Editing a minibinder against an Aquabacterium stress protein

The starting design is a 66-residue minibinder that pairs its first strand with a strand of the target, a stress protein from Aquabacterium, and lays its first helix across the neighbouring strands.

Target sequence: MKVHDQTHPAMKKVADLIEDMNVCMITAVDSHHLASRPMSPILLDKDGALWFLTSASAMEGVRLESLTAAFSNESDASYVSMEGSAYLIDDTPTKEHLWSSFAKPWFPDGPESPDLRALKFVPRSVDYWDSPSSKVVRMFAIAASVIAGKPVGLGEHEHLALGGR

Starting design: MRVTERIITFKVPSKGYAQYDFEKLNKNYLKIMYMRLGLETKIFPVRKYKRDGYTYYEFKVLIFED

A model of the two together, with the target as the first chain:
Amino acid sequence: MKVHDQTHPAMKKVADLIEDMNVCMITAVDSHHLASRPMSPILLDKDGALWFLTSASAMEGVRLESLTAAFSNESDASYVSMEGSAYLIDDTPTKEHLWSSFAKPWFPDGPESPDLRALKFVPRSVDYWDSPSSKVVRMFAIAASVIAGKPVGLGEHEHLALGGR
Amino acid sequence: MRVTERIITFKVPSKGYAQYDFEKLNKNYLKIMYMRLGLETKIFPVRKYKRDGYTYYEFKVLIFED
Repeated sequence: MKVHDQTHPAMKKVADLIEDMNVCMITAVDSHHLASRPMSPILLDKDGALWFLTSASAMEGVRLESLTAAFSNESDASYVSMEGSAYLIDDTPTKEHLWSSFAKPWFPDGPESPDLRALKFVPRSVDYWDSPSSKVVRMFAIAASVIAGKPVGLGEHEHLALGGR
Repeated sequence: MRVTERIITFKVPSKGYAQYDFEKLNKNYLKIMYMRLGLETKIFPVRKYKRDGYTYYEFKVLIFED
């Protein structure tokens, strides 16, 4: 995954944790089930959004307004949970910017495949756990920043989830 | 100590994802979700079945509360 320098300092730690986690589980509630699929993030942009390539047909019926993106590395006891909304984008320049040969098996017609979509996942909240010496879960640095002072440049909801300074 | 049991089922598209270990990935998702709630759990795969183009992964979750 390509990782841009994060505008929000709290997201720098999250970016470091997920940079080498090549797949996440995208999950939505679907009546009596959890509808889940693995997705390989292509880009973490400077504003903390995750970018993917997917198909319009694969996302049919998925409630995009409330999704969870979950990353795990069991050997390091490192976990990231992101809750947010996703947006399907059919803009050809955006799809071409995200395109690589690794997408070819799913989209044989290339970046102009009619079912191809860019998916932008915008997190509202992020929790992470990083236990360097034990399995002790560290909720996130945001709590310490909130205690020490007001975060800069974040909305009130993002303050609780992404505003750890 | 109280133990609560939940049955949780994941619905995964059957095609296009053969390289992934969905039992492991979905189990990890459950672990993370209960960790977010501060709850200790044990998670066991119970069933796997296919229906209408989807593969379903069913788990039993034991939740431990004080």

All structures and outcomes here are computed rather than measured, with each effect judged by comparing predicted interfaces.

Binder T9 and K11 make backbone hydrogen bonds to the target strand carrying L34 and S36. Along the binder helix, Y29, I32 and M35 supply hydrophobic contact, flanked by salt bridges from K24 to target E74 and from R36 to target D127. Each round edits the running best binder, initially this design.

If Y20->F and Y29->F are made, is the predicted binder stronger or weaker? Neither; it is comparable, and the edits are not kept. F20 still touches target V23 and P38, and F29 still meets target T27, L34, T68 and A70, suggesting that the rings can do this packing without their hydroxyls.

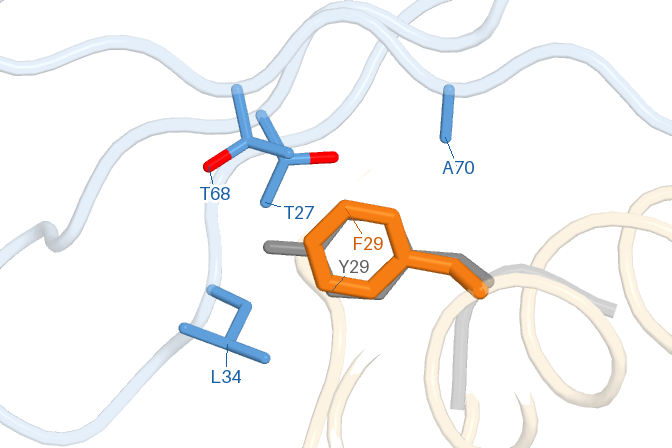
Y29->F beside target T27, L34, T68 and A70, with the old side chain gray, the new one orange and target residues blue. Each close-up shows one of several predicted models, with close polar atoms joined by dashes; some don't hold up in repeat predictions, and the text doesn't count them.

Is R36->M with Y56->E bad news for binding? Yes, predicted binding suffers greatly. R36 had bonded with target S125 and D127 and leaned on W129, while Y56 rested on target H33. The variant cannot be placed reliably. Losing the salt bridge or the aromatic contact could each be responsible.

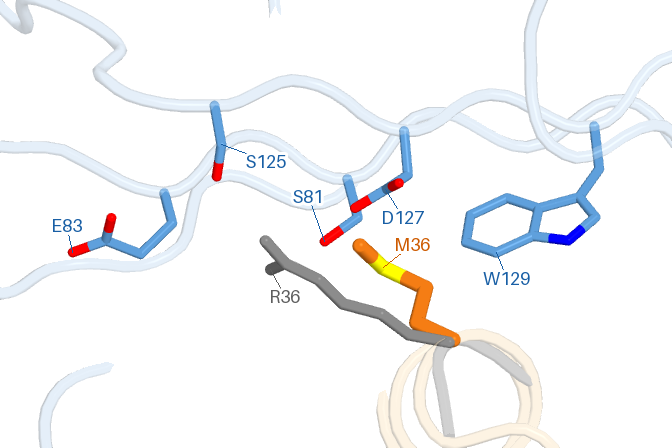
R36->M laid onto the earlier pose, near target S125, D127 and W129.

Does the variant with Y17->M and M35->I lose or gain affinity? It is predicted to lose affinity. Y17 had touched target P38, and M35 target W129, but the new contacts are uncertain. A lost ring may hurt, as may a branched side chain less suited to a helix.

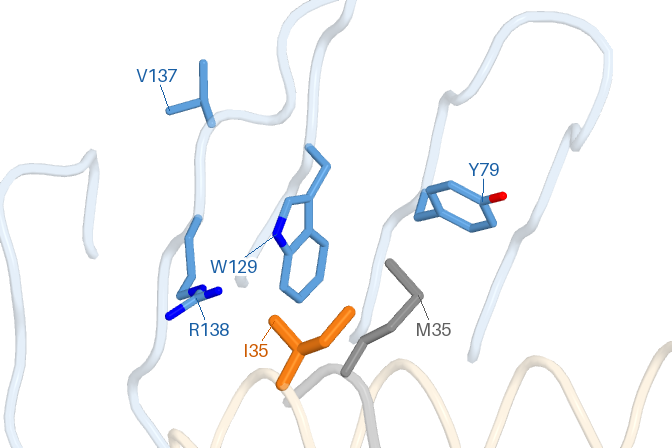
M35->I near target Y79 and W129.

Is the variant with F10->I and I32->D a stronger binder? No, it is predicted to be far weaker, with no dependable pose. F10 had lain against target L34, and I32 against target Y79 and W129. Burying a charge among those rings would probably be costly, though the smaller residue at 10 may contribute.

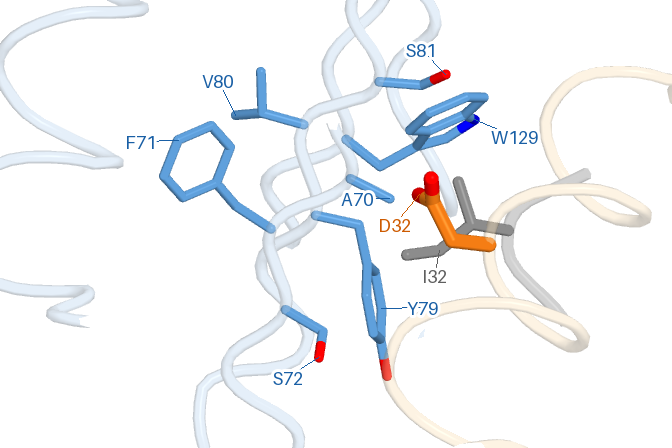
I32->D laid onto the earlier pose, near target Y79, S81 and W129.

With Y29->F and D66->N, would you expect a stronger or weaker binder? Stronger, by prediction, and this becomes the running best. F29 keeps tyrosine's packing partners, and residue 66 makes no lasting target contact in either form. Elsewhere, binder R36 gains a salt bridge to target E83. Since Y29->F was also part of a neutral pair, the contacts leave it unclear which edit helps.

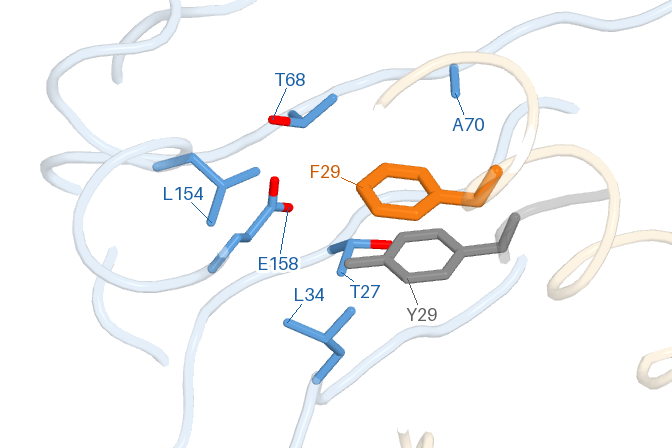
Y29->F among target T27, L34, T68 and A70.

Frankly, do I7->V and M35->G hurt? Yes, modelled binding falls steeply. Residue 7 stays off the target, while glycine at 35 gives up the contact with target W129. Binder I32 also loses that ring, and binder K31 its hydrogen bond to target Y79. Glycine may both remove packing and loosen the helix, although it is not tested alone.

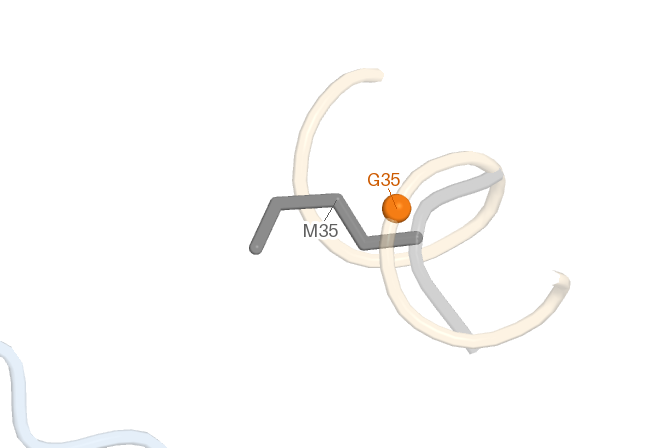
M35->G, with the old binder laid onto the new pose.

Could you tell me whether M33->Q loses or gains affinity? It gains predicted affinity and joins the running best. Methionine only grazed target T68, S81 and E83, whereas glutamine hydrogen-bonds to target S81 and touches I147. This edit stands alone, so it earns the credit, probably because an amide suits this polar patch while keeping a similar reach.

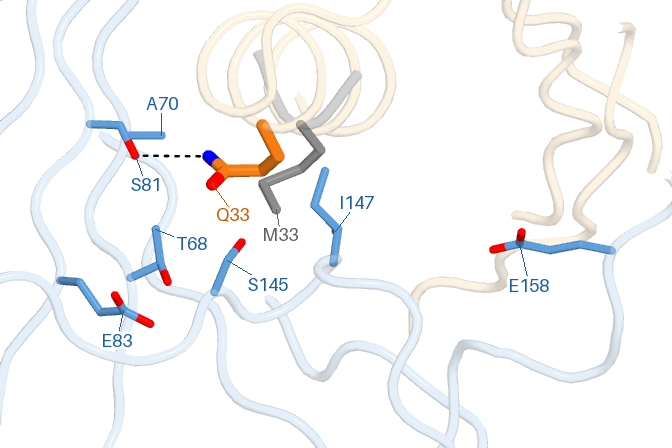
M33->Q near target T68, S81, E83 and I147.

Do M1->G and L30->E make a stronger binder? No, a much weaker one is predicted, and its placement is uncertain. M1 had no stable target contact, and L30 only brushed target L34 and I147. Those contacts explain little, though a charge at 30 might disturb the binder's own packing.

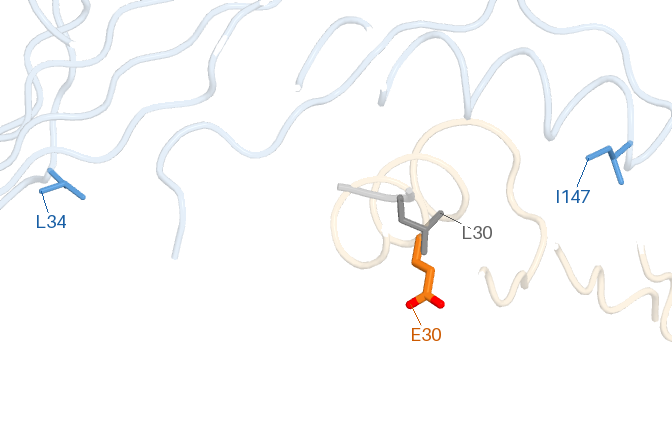
L30->E near target L34 and I147.

If K24->N and Y29's replacement is changed by F29->H, is the result stronger or weaker? Far weaker, as computed. The salt bridge to target E74 becomes a hydrogen bond, while H29 still meets target T27, T68 and A70. The binder shifts, losing contacts with target Y79 and I147. Both the missing charge and the more polar ring are plausible causes.

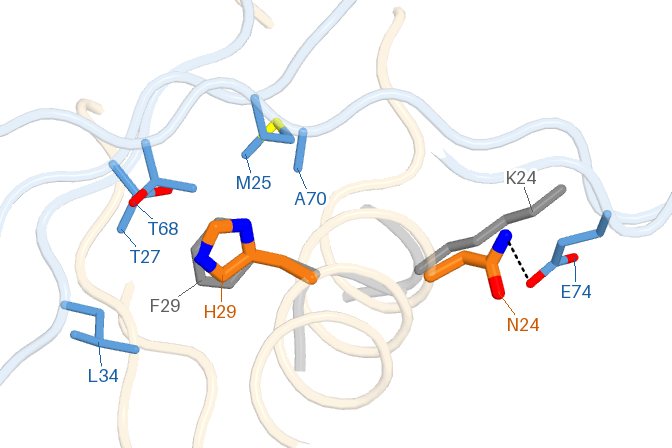
F29->H and K24->N near target T27, T68, A70 and E74.

Is Y17->R bad news? Yes, predicted binding suffers. This binder loop residue leaves target P38 for W106, and binder L37 loses touch with target I147. Aromatic rings stack well on proline, and arginine's new contact apparently does not compensate.

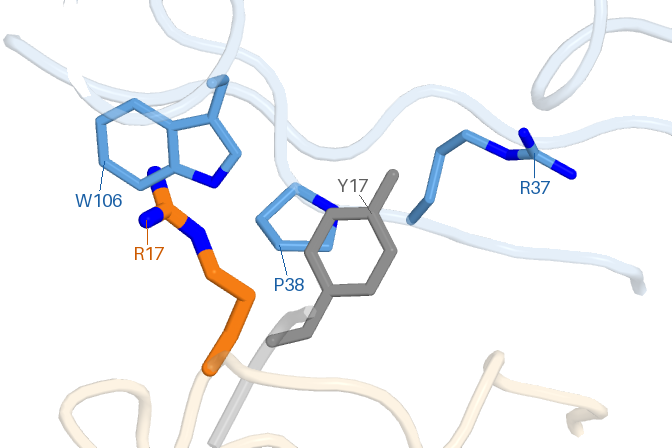
Y17->R near target R37, P38 and W106.

Does R2->K lose or gain affinity against the running best? Neither, in the prediction, so it is not kept. Neither side chain holds on to the target, and the charge is conserved. Binder L37 loses target I147 here too, suggesting that this contact matters little.

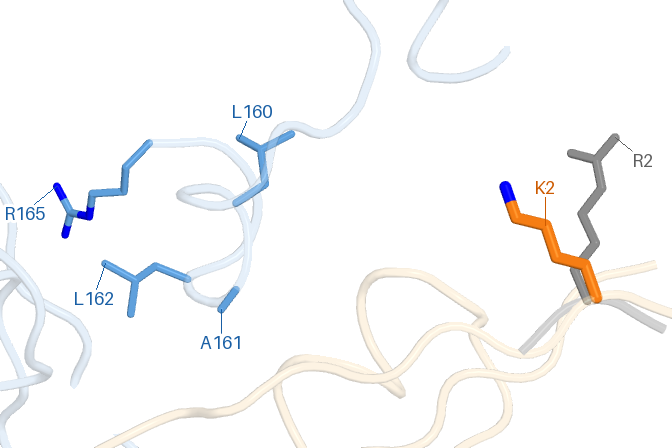
R2->K near target L160, A161, L162 and R165.

Is the variant with I32->V and L37->Y stronger? No, it is modelled as weaker. V32 still reaches target Y79 and W129, but residue 37 trades target I147 for glancing contacts with R138, A144 and V146. The pose moves, and binder Q33 and Y34 also lose I147. Valine may fill its site less well, or tyrosine may be too bulky.

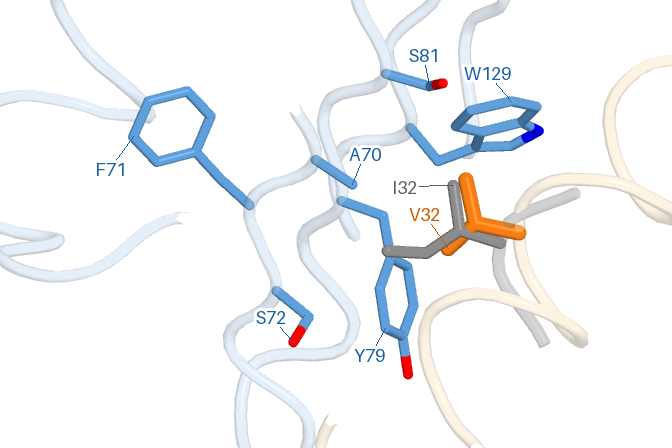
I32->V near target Y79, S81 and W129.

Would R6->Y with N28->M give a stronger or weaker binder? A far weaker one is predicted, without a trustworthy pose. In the running best, R6 forms a salt bridge with target E158 and N28 hydrogen-bonds to target E74. Both replacements are less polar and probably suit these acidic partners poorly.

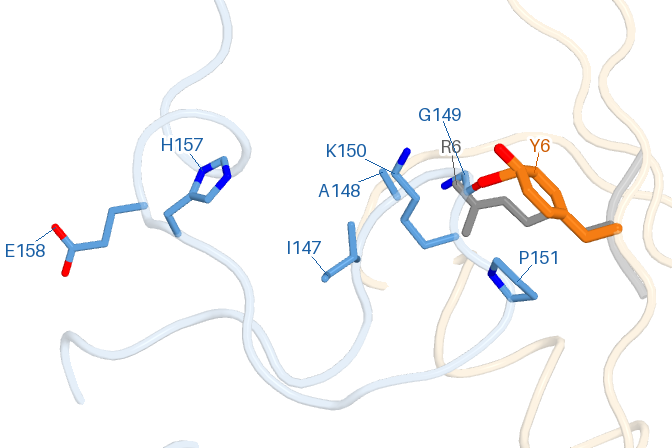
R6->Y near target H157 and E158.

Do K24->F and I32->L spell trouble? Yes, computed binding drops sharply. F24 touches target E74 but cannot form a salt bridge. L32 keeps target Y79 and W129 and adds S81, yet the binder shifts and its K31 loses the bond to Y79. Both rounds that remove K24 fare badly, which suggests its charge matters, though neither isolates it.

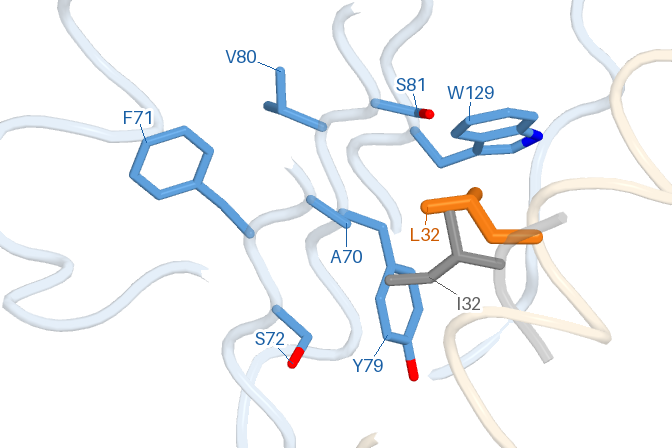
I32->L near target Y79, S81 and W129.

Is affinity lost or gained with Q19->R and R36->Y? Much predicted affinity is lost, and no clear pose emerges. Q19 only skimmed target W106, whereas R36 had salt bridges to target E83 and D127. Tyrosine, like methionine earlier, lacks the charge for these, making it the likelier cause.

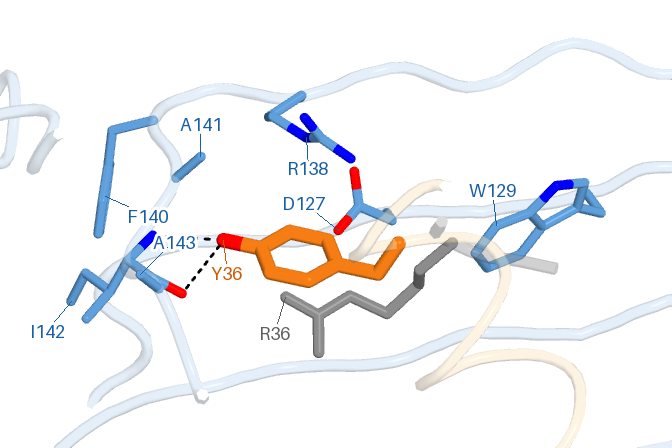
R36->Y near target D127, W129 and R138.

Is the variant with F22->P and Y56->F a stronger binder? Yes, it is predicted to be stronger and becomes the running best. P22 only grazes target M25 and P38, where phenylalanine had packed, and F56 stays on target H33. The binder resettles, with K11 now packing against target D30 and A35 and Y17 against target R37, though N28 loses its hydrogen bond to target E74. A smaller residue at the helix's start may allow closer seating, but the two edits are not separated.

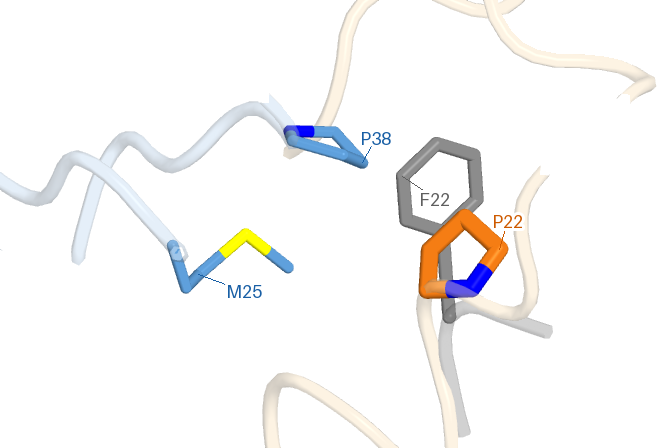
F22->P beside target M25 and P38.

If P22->V is made, is the binder stronger or weaker? Neither; predicted binding is comparable, and proline stays. Valine rests on target P38, and as the pose shifts, binder V12 meets target S36 while binder K11 loses its packing against target D30 and A35. Proline's particular geometry therefore seems unnecessary.

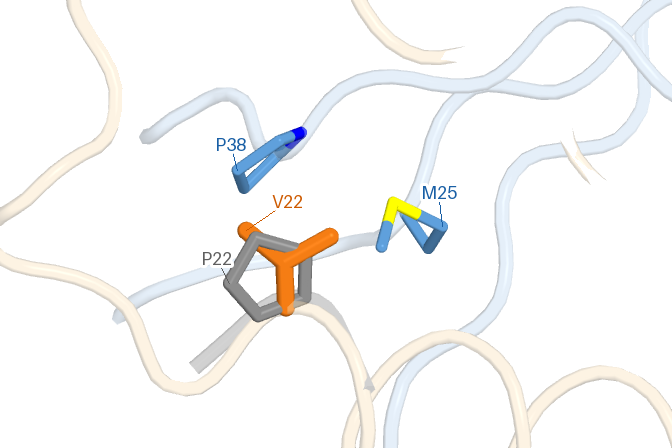
P22->V beside target M25 and P38.

The best design overall carries F22->P, Y29->F, M33->Q, Y56->F and D66->N. It is predicted to bind far better than the start, with a confidently modelled interface.

Final design: MRVTERIITFKVPSKGYAQYDPEKLNKNFLKIQYMRLGLETKIFPVRKYKRDGYTFYEFKVLIFEN

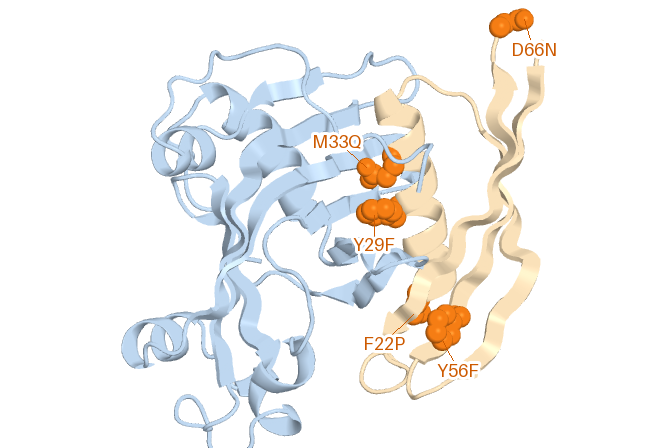
The final complex, with the target pale blue, the binder pale orange and side chains that differ from the start as orange spheres.

What does this target want from a binder? The predictions favor a binder strand, I8 to K11, paired along target H33 to S36, and an aromatic residue at binder 17 against target P38. On the binder helix, they favor phenylalanine at 29 over target T27, T68 and A70, with I32 and M35 covering target Y79 and W129. Polar binder residues frame this patch: K24 and N28 at target E74, Q33 at target S81, and R36 at target E83 and D127. A compact residue fits at binder 22.

The predictions argue against removing the charge at binder 24 or 36, placing acids at 30 or 32, stripping the side chain from 35, or putting arginine at 17. The preferences for Q33 and Y17 rest on single edits, while most others are inferred from pairs and are less certain.